# Reading side-chain changes in a minibinder for a DUF541 protein

The target is a DUF541 domain-containing protein from Candidatus Hydrogenedentes.

Target sequence: MKSPLFRFVMVLTLLLLPAAGRAADTPVVINTGVGTALTVPGSVLFTFQKRFEGPDVKSAVESAGAFIAEMQQLLRSGEVQPAVVSSVPPLLTNLDSACVWAQVRAEFLMTTMNTPSTGPVQYGLLCDKMSALAAAQGATLVQPKLLPPDRDLTADAAVAKAVEVAYSQAEAVATAVRSAIYAVGSAEILEVAWEDEPAVEPGEVPQIKCTARVRMTYTLGPVE

Starting binder sequence: DEIVIRTRNYRIVEIPLPGPKGRPGTIVILRIRKDIPGDRTTLRTLVKIVRRIQRRIDRRRER

A model of the two together, with the target as the first chain:
């Protein structure tokens, strides 16, 4: 198991190798910062999928359309109504067997389900109702997906943290070689990824994690 | 082959940053792959962050 210091030294050695040319004599630090940000879910997305086969493509598409219409009606008529109901056009999977997939999505606001004492039970009841609806309609219910209330805000926080991590690492490198950071040379966002963070304790609200990876290039200069 | 094919998959912004007193400014290249969701918004945020970091660097070098 390698220490962070060992990895730091290896990166420094590669970055300080002599370069040919005039401008390339300026030393640089290139490193990747990783930052995370958490948010409480704003909504939950349920996805219903069902496969239809028919004697021809037209029949399969018509059956898929009827399923989509029925699902939208049932979802809108429930005790808890979705904020958004959407569908995608039926997807043809095989011309020879006239198979299509239908997909319906329902998004429910989680404002009442983020209460620590009652929210988990209310979420469980909603999941049970969606499972029962899927079973009654012969559909598959995809794993529910938690959605952030403000995707951009959370991603921005993760990116900001990633840049700060990269800057701190570059500062440590610069100190190790008796140099100072002179300027930002470049920045590249390598990844922005989202994961669910399950609740750790009973009664806790689940969270959503955004992870950002940013590659930074910093030029080094004299301390004084 | 390996030099050309990647430029069309990126959103790139070049920003001029002023140099510290008596020094030339620089041009900073910022980029993100276009297939990252929210690439335009996230790149715009990166511009703001880079400018903030550069101002911090500049202030630390003023004496």
């Amino acid at each position: 198991m390698k220490s962070p210091l060992f990895r730091f030294v290896m990166v420094l050695t590669l970055l300080l190798l002599p370069a040919a040319g005039r401008a390339a004599d300026t030393p640089v630090v290139i490193n990747t910062g990783v930052g995370t940000a958490l948010t409480v879910p704003g909504s939950v997305l349920f996805t219903f999928q069902k496969r239809f086969e028919g004697p021809d493509v037209k029949s399969a598409v018509e059956s898929a359309g009827a399923f989509i219409a029925e699902m939208q009606q049932l979802l809108r008529s429930g005790e808890v109504q979705p904020a958004v109901v959407s569908s995608v056009p039926p997807l043809l999977t095989n011309l020879d067997s006239a198979c299509v997939w239908a997909q319906v999505r329902a998004e429910f606001l989680m404002t009442t389900m983020n209460t620590p004492s009652t929210g988990p039970v209310q979420y469980g009841l909603l999941c049970d109702k969606m499972s029962a609806l899927a079973a009654a309609q012969g559909a598959t219910l995809v794993q529910p997906k938690l959605l952030p209330p403000d995707r951009d805000l959370t991603a921005d926080a993760a990116v900001a943290k990633a840049v700060e991590v990269a800057y701190s690492q570059a500062e440590a490198v610069a100190t190790a070689v008796r140099s100072a950071i002179y300027a930002v040379g470049s920045a590249e966002i390598l990844e922005v990824a989202w994961e669910d963070e399950p609740a750790v304790e009973p009664g806790e609200v689940p969270q959503i994690k955004c992870t950002a990876r940013v590659r930074m290039t910093y030029t080094l200069g004299p301390v004084e | 082959d390996e030099i050309v094919i990647r430029t069309r998959n990126y959103r790139i912004v070049e920003i001029p940053l002023p140099g510290p007193k008596g020094r030339p400014g620089t041009i900073v290249i910022l980029r993100i792959r276009k297939d990252i969701p929210g690439d335009r918004t996230t790149l715009r945020t990166l511009v703001k962050i880079v400018r903030r970091i550069q101002r911090r660097i500049d202030r630390r070098r003023e004496r």

All structures and binding effects here are computed, and only experiments could confirm them.

## Ile32→Val / Thr45→Val

The binder's Ile32 rests on target Ile189, and its Thr45 hydrogen-bonds to target Asp156. Can valine stand in for both?

The pair is predicted to weaken binding, so the starting design remains the reference, the best design so far. Both valines keep their neighbours, and binder Arg23 gains a salt bridge to target Glu224, but Val45 cannot hydrogen-bond to Asp156. Facing a carboxylate with a methyl instead of a hydroxyl is a likely cost.

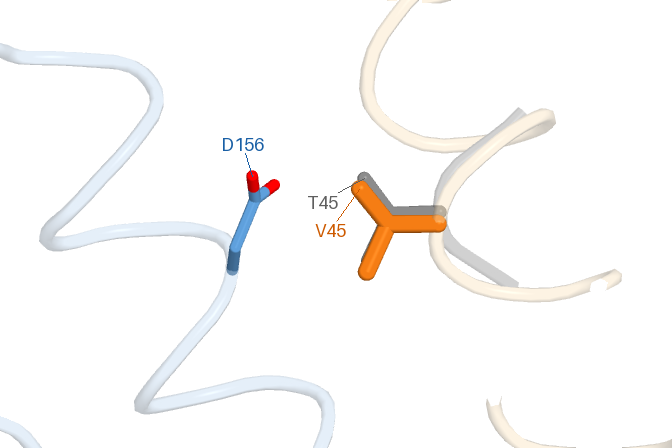
Thr45→Val beside target Asp156, with the old side chain gray, the new one orange and target residues blue. Here and below, any dashes link polar atoms that lie close in one sampled model; the text counts only contacts that most of the models share.

## Leu30→Met / Arg56→Leu

Strand residue Leu30 packs against target Ala187, while Arg56 on the binder's helix pairs with target Glu164 and leans on target Tyr167. What happens with methionine and leucine there?

This candidate comes out far behind in the prediction. Met30 only grazes Ala187, and Leu56 keeps Tyr167 but has no charge for Glu164. Binder Arg31 also loses its salt bridge to target Glu188. Looser packing and lost charge pairing may both contribute.

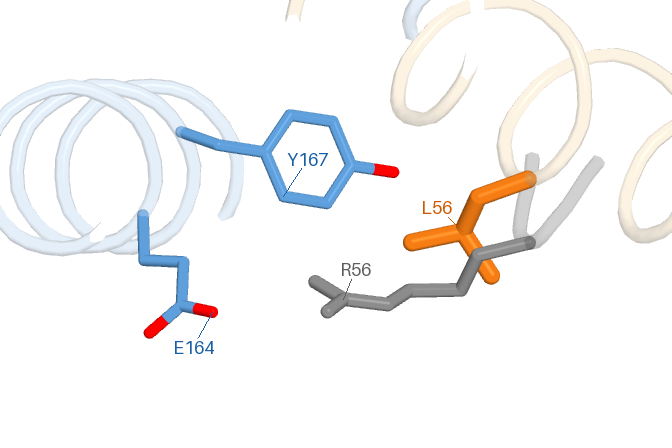
Arg56→Leu with target Glu164 and Tyr167.

## Arg23→Ile / Leu46→Met

Loop residue Arg23 lies against target Tyr182, and helix residue Leu46 covers target Ala187 and Ile189. Would isoleucine and methionine suit these spots?

They are expected to hurt considerably. Ile23 makes no lasting contact, and Met46 keeps Ile189 but trades Ala187 for target Val163. Branched leucine may fill this hydrophobic space better than flexible methionine.

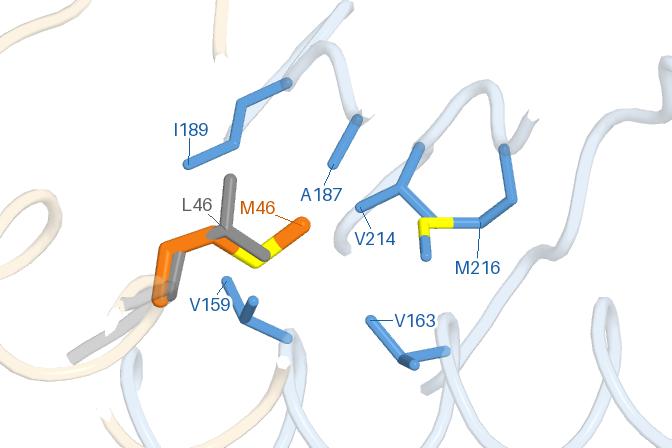
Leu46→Met among target Val163, Ala187 and Ile189.

## Val28→Phe / Leu30→Ile

On the binder's strand, Val28 touches target Val184 and Leu30 touches target Ala187. How do an aromatic ring and a leucine isomer fare?

Predicted binding weakens sharply. Phe28 spreads across target residues Val184 to Ala187, but Ile30 hardly reaches Ala187. Despite some new contacts elsewhere, binder Arg31 loses its backbone hydrogen bond to target Ile189 and its salt bridge, and binder Ile32 leaves Ile189. The altered shapes seem to pry the paired strands apart.

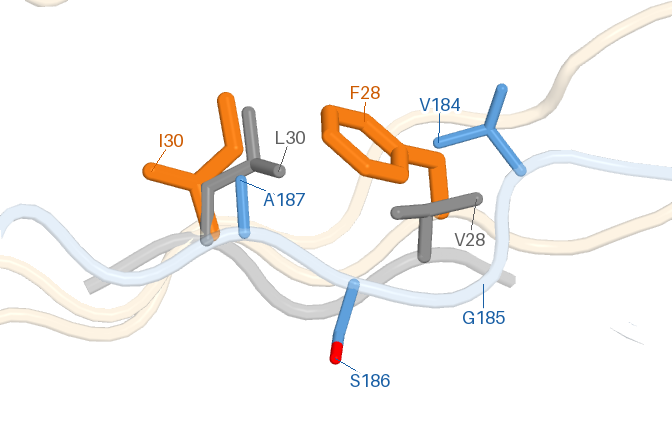
Val28→Phe and Leu30→Ile along target Val184, Gly185, Ser186 and Ala187.

## Ile36→Trp / Arg63→Asn

Ile36 sits in a loop against target Ile189 and Val192, while the binder's terminal Arg63 has no regular partner. How does the complex respond to tryptophan and asparagine?

The candidate falls far behind in the prediction. It cannot be placed reliably on the target, so there are no new contacts to interpret. Since only Ile36 had steady contacts, tryptophan's bulk is the likelier cause.

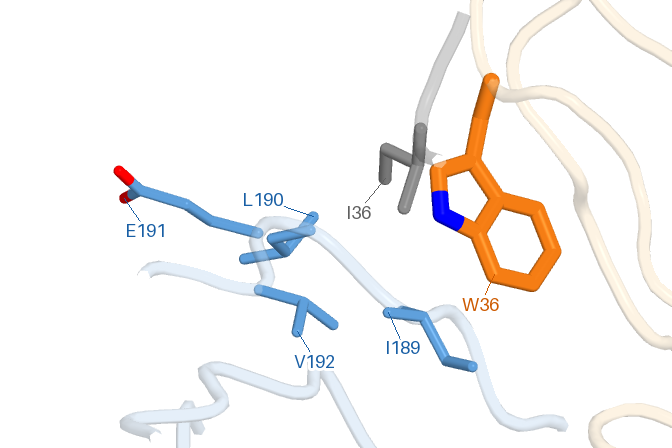
Ile36→Trp near target Ile189 and Val192.

## Pro20→Asp / Arg23→Ser

In the binder's earlier loop, Pro20 makes no steady contact and Arg23 touches target Tyr182. What do two small polar residues do here?

Predicted binding is essentially unchanged, and the reference stays. Neither new residue holds on to the target. Arg23's contact therefore looks dispensable, which points toward Leu46→Met as the costlier half of that earlier pair.

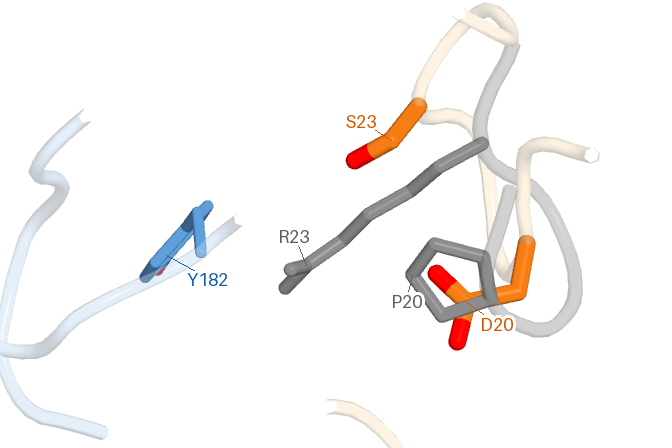
Arg23→Ser and Pro20→Asp, shown with target Tyr182.

## Arg31→Met / Ile36→Val

Arg31 forms a salt bridge with target Glu188 and backbone hydrogen bonds with target Ala187 and Ile189. Ile36 spans target Ile189 and Val192. What follows from removing the charge at one and trimming the other?

The replacements are expected to hurt. Met31 keeps the backbone bonds and packs on Glu188 without the salt bridge, while Val36 reaches only Val192. Either loss could matter, and a new link from binder Arg23 to target Glu224 does not make up the difference.

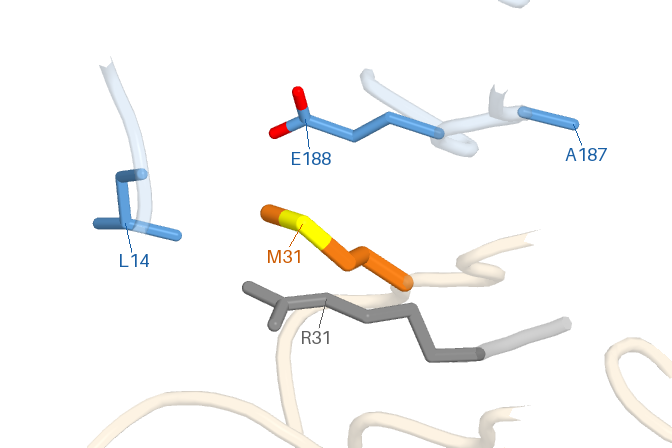
Arg31→Met beside target Ala187 and Glu188.

## Pro37→Glu / Arg61→Thr

Loop residue Pro37 just brushes target Arg151. Near the end of the binder's helix, Arg61 packs on target Tyr182 and hydrogen-bonds to the backbone of target Pro222. What do glutamate and threonine bring?

They are predicted to strengthen binding, and this candidate becomes the reference. Glu37 packs against Arg151 and forms a salt bridge, while Thr61 keeps Tyr182 and gives up Pro222. The new charge pair is the most plausible gain, though the two replacements are not tested separately.

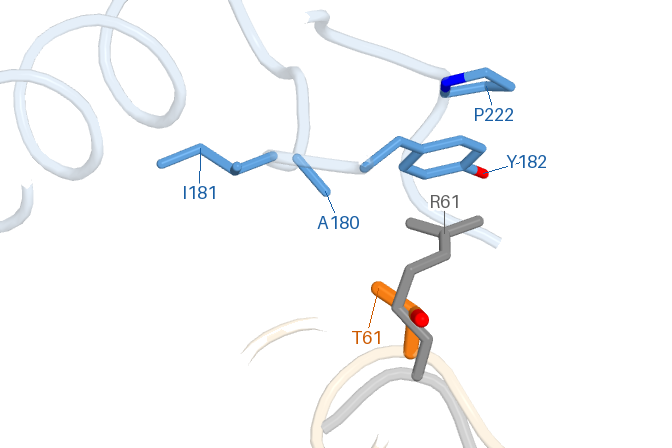
Arg61→Thr with target Tyr182 and Pro222.

## Arg31→Val / Arg56→Phe

The binder's Arg31 pairs with target Glu188, and its Arg56 with target Glu164 beside Tyr167. Can hydrophobic residues take over from both?

A large loss of binding is predicted. Val31 retains its backbone bonds and Phe56 packs on Tyr167, but both salt bridges vanish. Binder Ile57 and Thr61 also shed contacts, although the strand gains some at target Gly185. As with leucine at position 56, packing on Tyr167 may be a poor substitute for pairing with Glu164.

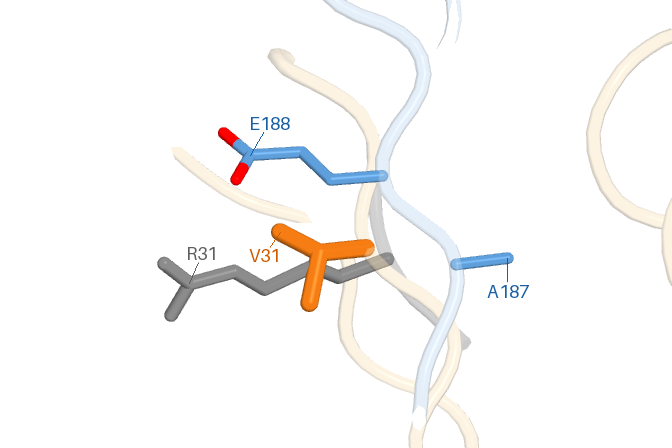
Arg31→Val near target Ala187 and Glu188, with the old binder laid onto the new pose.

## Ile36→Leu / Arg60→Pro

In the reference, Ile36 touches target Val192, and helix residue Arg60 forms a salt bridge with target Glu171. Where do leucine and proline lead?

They come out far behind in the prediction, with no dependable placement of the binder. Proline lacks both arginine's charge and the backbone NH that a helix uses, making it a natural suspect, but Leu36 cannot be cleared.

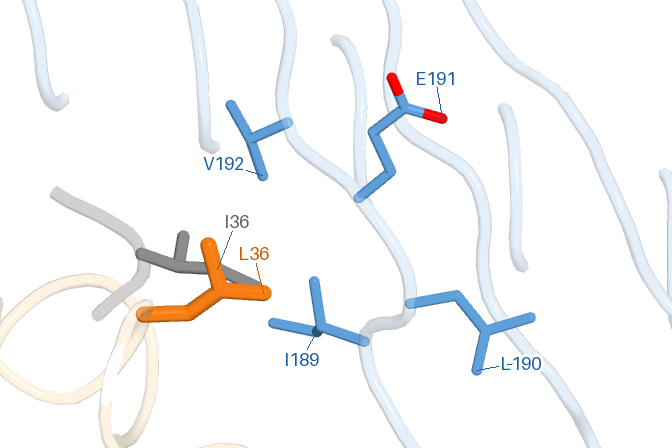
Ile36→Leu beside target Ile189 and Val192.

## Thr41→His / Ile53→Gln

On the binder's helix, Thr41 hydrogen-bonds to target Asp152, and Ile53 packs against target Val163 and Tyr167. How do histidine and glutamine compare?

This pair is expected to help, and it joins Glu37 and Thr61 in the new reference. His41 packs on Asp152 and target Asp156, hydrogen-bonding to the latter. Gln53 leaves Val163 but keeps Tyr167 and hydrogen-bonds to target Tyr218. Binder Arg60 gains a hydrogen bond to Tyr167, while binder Ile57 loses some packing. Both new side chains plausibly benefit from reaching polar partners, so neither gets sole credit.

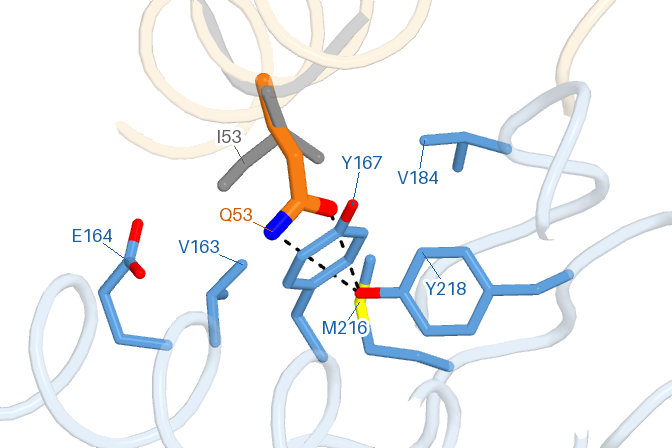
Ile53→Gln among target Val163, Tyr167 and Tyr218.

## Ile29→Leu / Ile36→Asn

The binder's Ile29 bonds through its backbone to target Ala187, and Ile36 rests on target Val192. Do leucine and asparagine serve in their place?

They are predicted to weaken binding greatly. Leu29 preserves the backbone bond, but Asn36 leaves Val192 and only skims target Ile189. Next door, binder Glu37 loses target Arg151. Isoleucine at position 36 may anchor this loop, holding Glu37 near its partner.

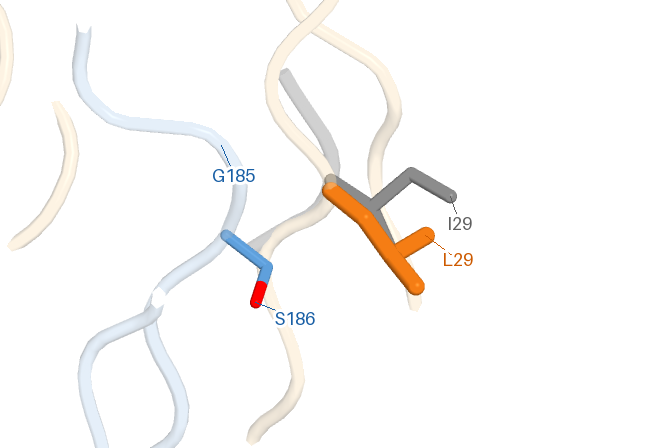
Ile29→Leu alongside target Gly185 and Ser186.

## Arg31→Glu / Thr42→Leu

In this reference, Arg31 keeps its backbone bonds and lies against target Glu188 without a salt bridge, while Thr42 touches target Ile189. What does a charge reversal do alongside a larger hydrophobic residue?

The prediction is about level, so neither is kept. Glu31 retains the backbone bonds despite the negative charge nearby, and Leu42 shifts to target Ala155. Unless the two effects cancel, the charge at position 31 matters little, suggesting that earlier losses with Met31 and Val31 owed much to the accompanying replacements.

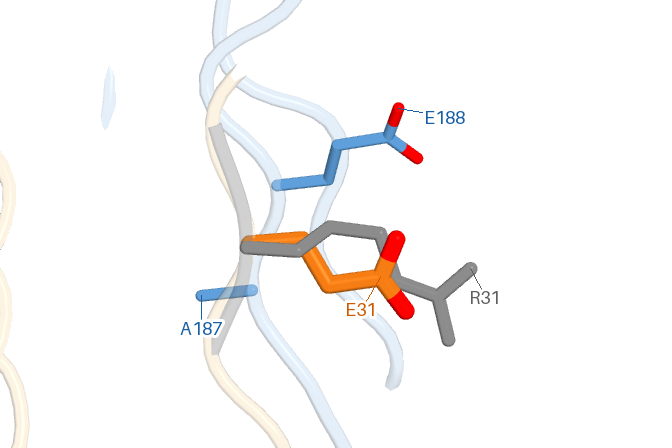
Arg31→Glu next to target Ala187 and Glu188.

## Thr42→Tyr / Asp58→Ala

Both positions are on the binder's helix, where Thr42 meets target Ile189 and Asp58 lightly touches target Tyr182. What comes of enlarging one and shrinking the other?

Predicted binding hardly moves, and the reference stands. Tyr42 reaches target Ala155 and Val192, while Ala58 has no steady contact. Binder Glu37 loses its packing on target Arg151, and binder Gln54 its hydrogen bond to the Tyr182 backbone, so gains and losses may balance.

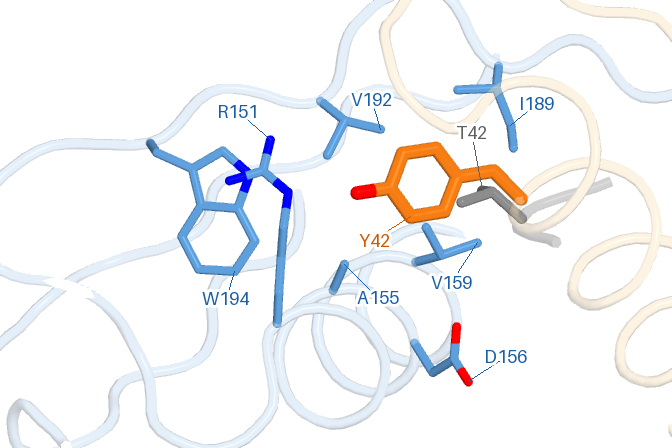
Thr42→Tyr among target Ala155, Ile189 and Val192.

## Leu46→Tyr / Gln53→Tyr

The binder's Leu46 packs on target Ala187 and Ile189, and its Gln53 sits against target Tyr167 and Tyr218. How do two tyrosines affect the fit?

They are expected to hurt badly, and no trustworthy bound arrangement emerges. Without contacts to inspect, the cause is uncertain, though large rings could crowd the helix away from the target.

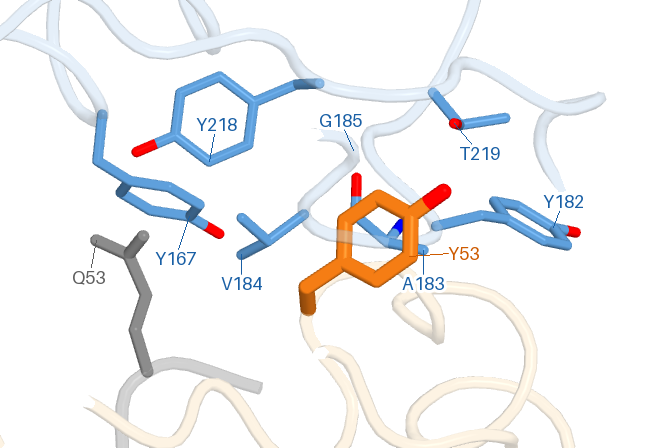
Gln53→Tyr near target Tyr167 and Tyr218, with the variant laid onto the earlier design's pose.

## Thr26→Ser / Arg60→Lys

Strand residue Thr26 grazes target Val184, while binder Arg60 hydrogen-bonds to target Tyr167 and pairs with target Glu171. Do close chemical relatives behave alike?

The candidate draws level in the prediction and is not adopted. Ser26 remains marginal, and Lys60 keeps the salt bridge without the hydrogen bond. Positive charge appears more important here than arginine's particular shape.

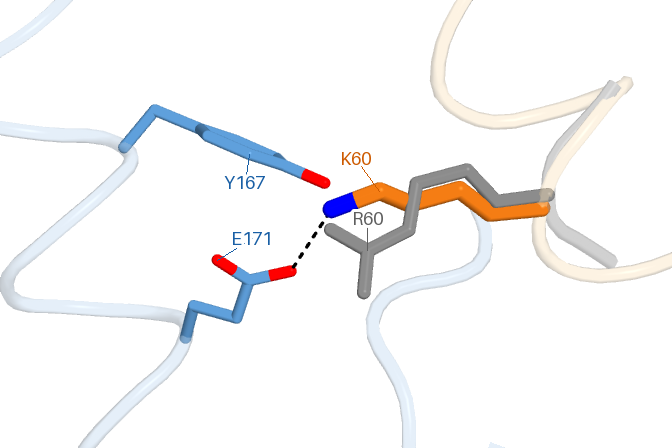
Arg60→Lys with target Tyr167 and Glu171.

## Ile49→Leu / Thr61→Arg

The binder's Ile49 covers target Val159, Ala160 and Val163, and its Thr61 touches target Tyr182. What happens with leucine at the first and the original arginine at the second?

No clear change in binding is predicted, and the reference holds. Leu49 keeps Val159 and Ala160 but loses Val163, while Arg61 packs on and hydrogen-bonds to Tyr182. This tolerance at position 61 fits the idea that Glu37 drove the earlier gain.

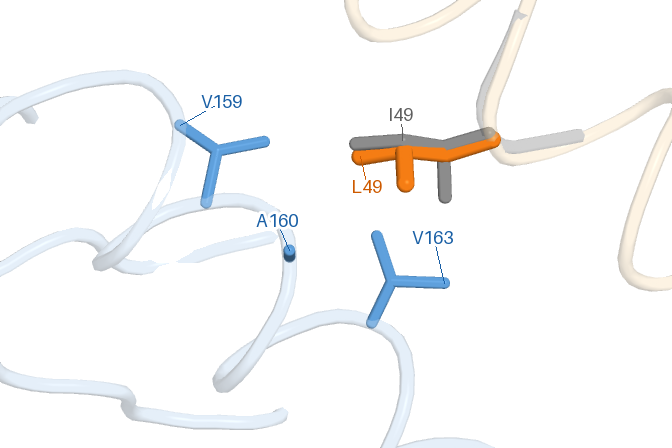
Ile49→Leu against target Val159, Ala160 and Val163.

## Glu37→Asp / Thr42→Ile

The binder's Glu37 packs and pairs with target Arg151, and its Thr42 touches target Ile189. What do a shorter acid and a more hydrophobic residue offer?

The prediction is roughly even, so these are not carried forward. Asp37 keeps the salt bridge with less packing, Ile42 adds target Val192, and binder Arg33 gains a hydrogen bond to the backbone of target Leu190. Either acid seems adequate, and extra packing at position 42 again brings no evident benefit.

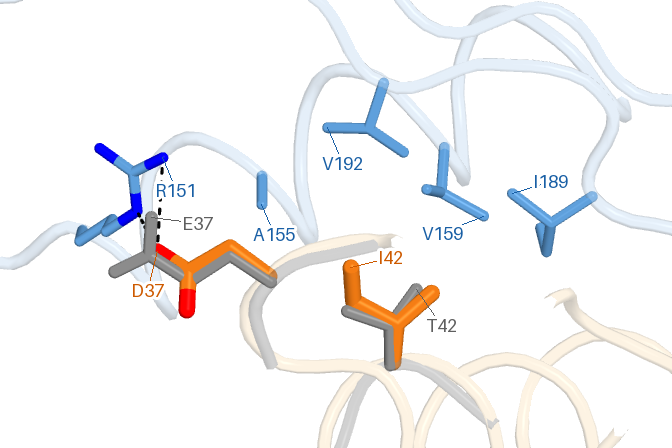
Thr42→Ile and Glu37→Asp with target Arg151, Ile189 and Val192.

## The resulting design and what the target favors

The best design carries Pro37→Glu / Thr41→His / Ile53→Gln / Arg61→Thr. It comes out far ahead of the start in the prediction, with a confidently modelled interface.

Final binder sequence: DEIVIRTRNYRIVEIPLPGPKGRPGTIVILRIRKDIEGDRHTLRTLVKIVRRQQRRIDRRTER

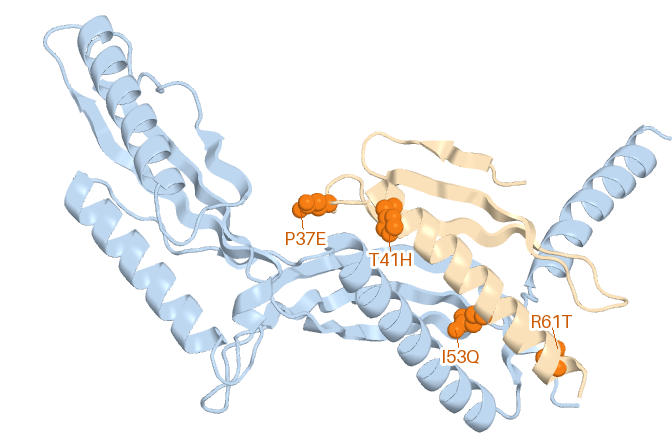
The whole final complex, with the target pale blue, the binder pale orange and side chains that differ from the start as orange spheres.

The predictions favor a binder that pairs a strand with the target's backbone at Ala187 and Ile189, through binder positions 29 and 31, and lays a helix alongside. Medium-sized branched side chains suit the hydrophobic centre: binder Leu30 and Leu46 on target Ala187, Ile36 on target Val192, and isoleucine or leucine at 49 on target Val159 and Ala160. Every candidate that changes position 30, 36 or 46 falls behind, though always with a second replacement.

Around that centre, the predictions favor matched polar groups. These are an acid at binder position 37 for target Arg151, His41 and Thr45 for target Asp156, Gln53 for target Tyr218, Arg56 for target Glu164, and arginine or lysine at 60 for target Glu171. Binder positions 23, 42 and 61 appear more forgiving.

The predictions argue against large rings at binder positions 28, 36 and 46, proline late in the helix, and hydrophobic residues at 45 or 56, where target carboxylates appear to want a polar partner.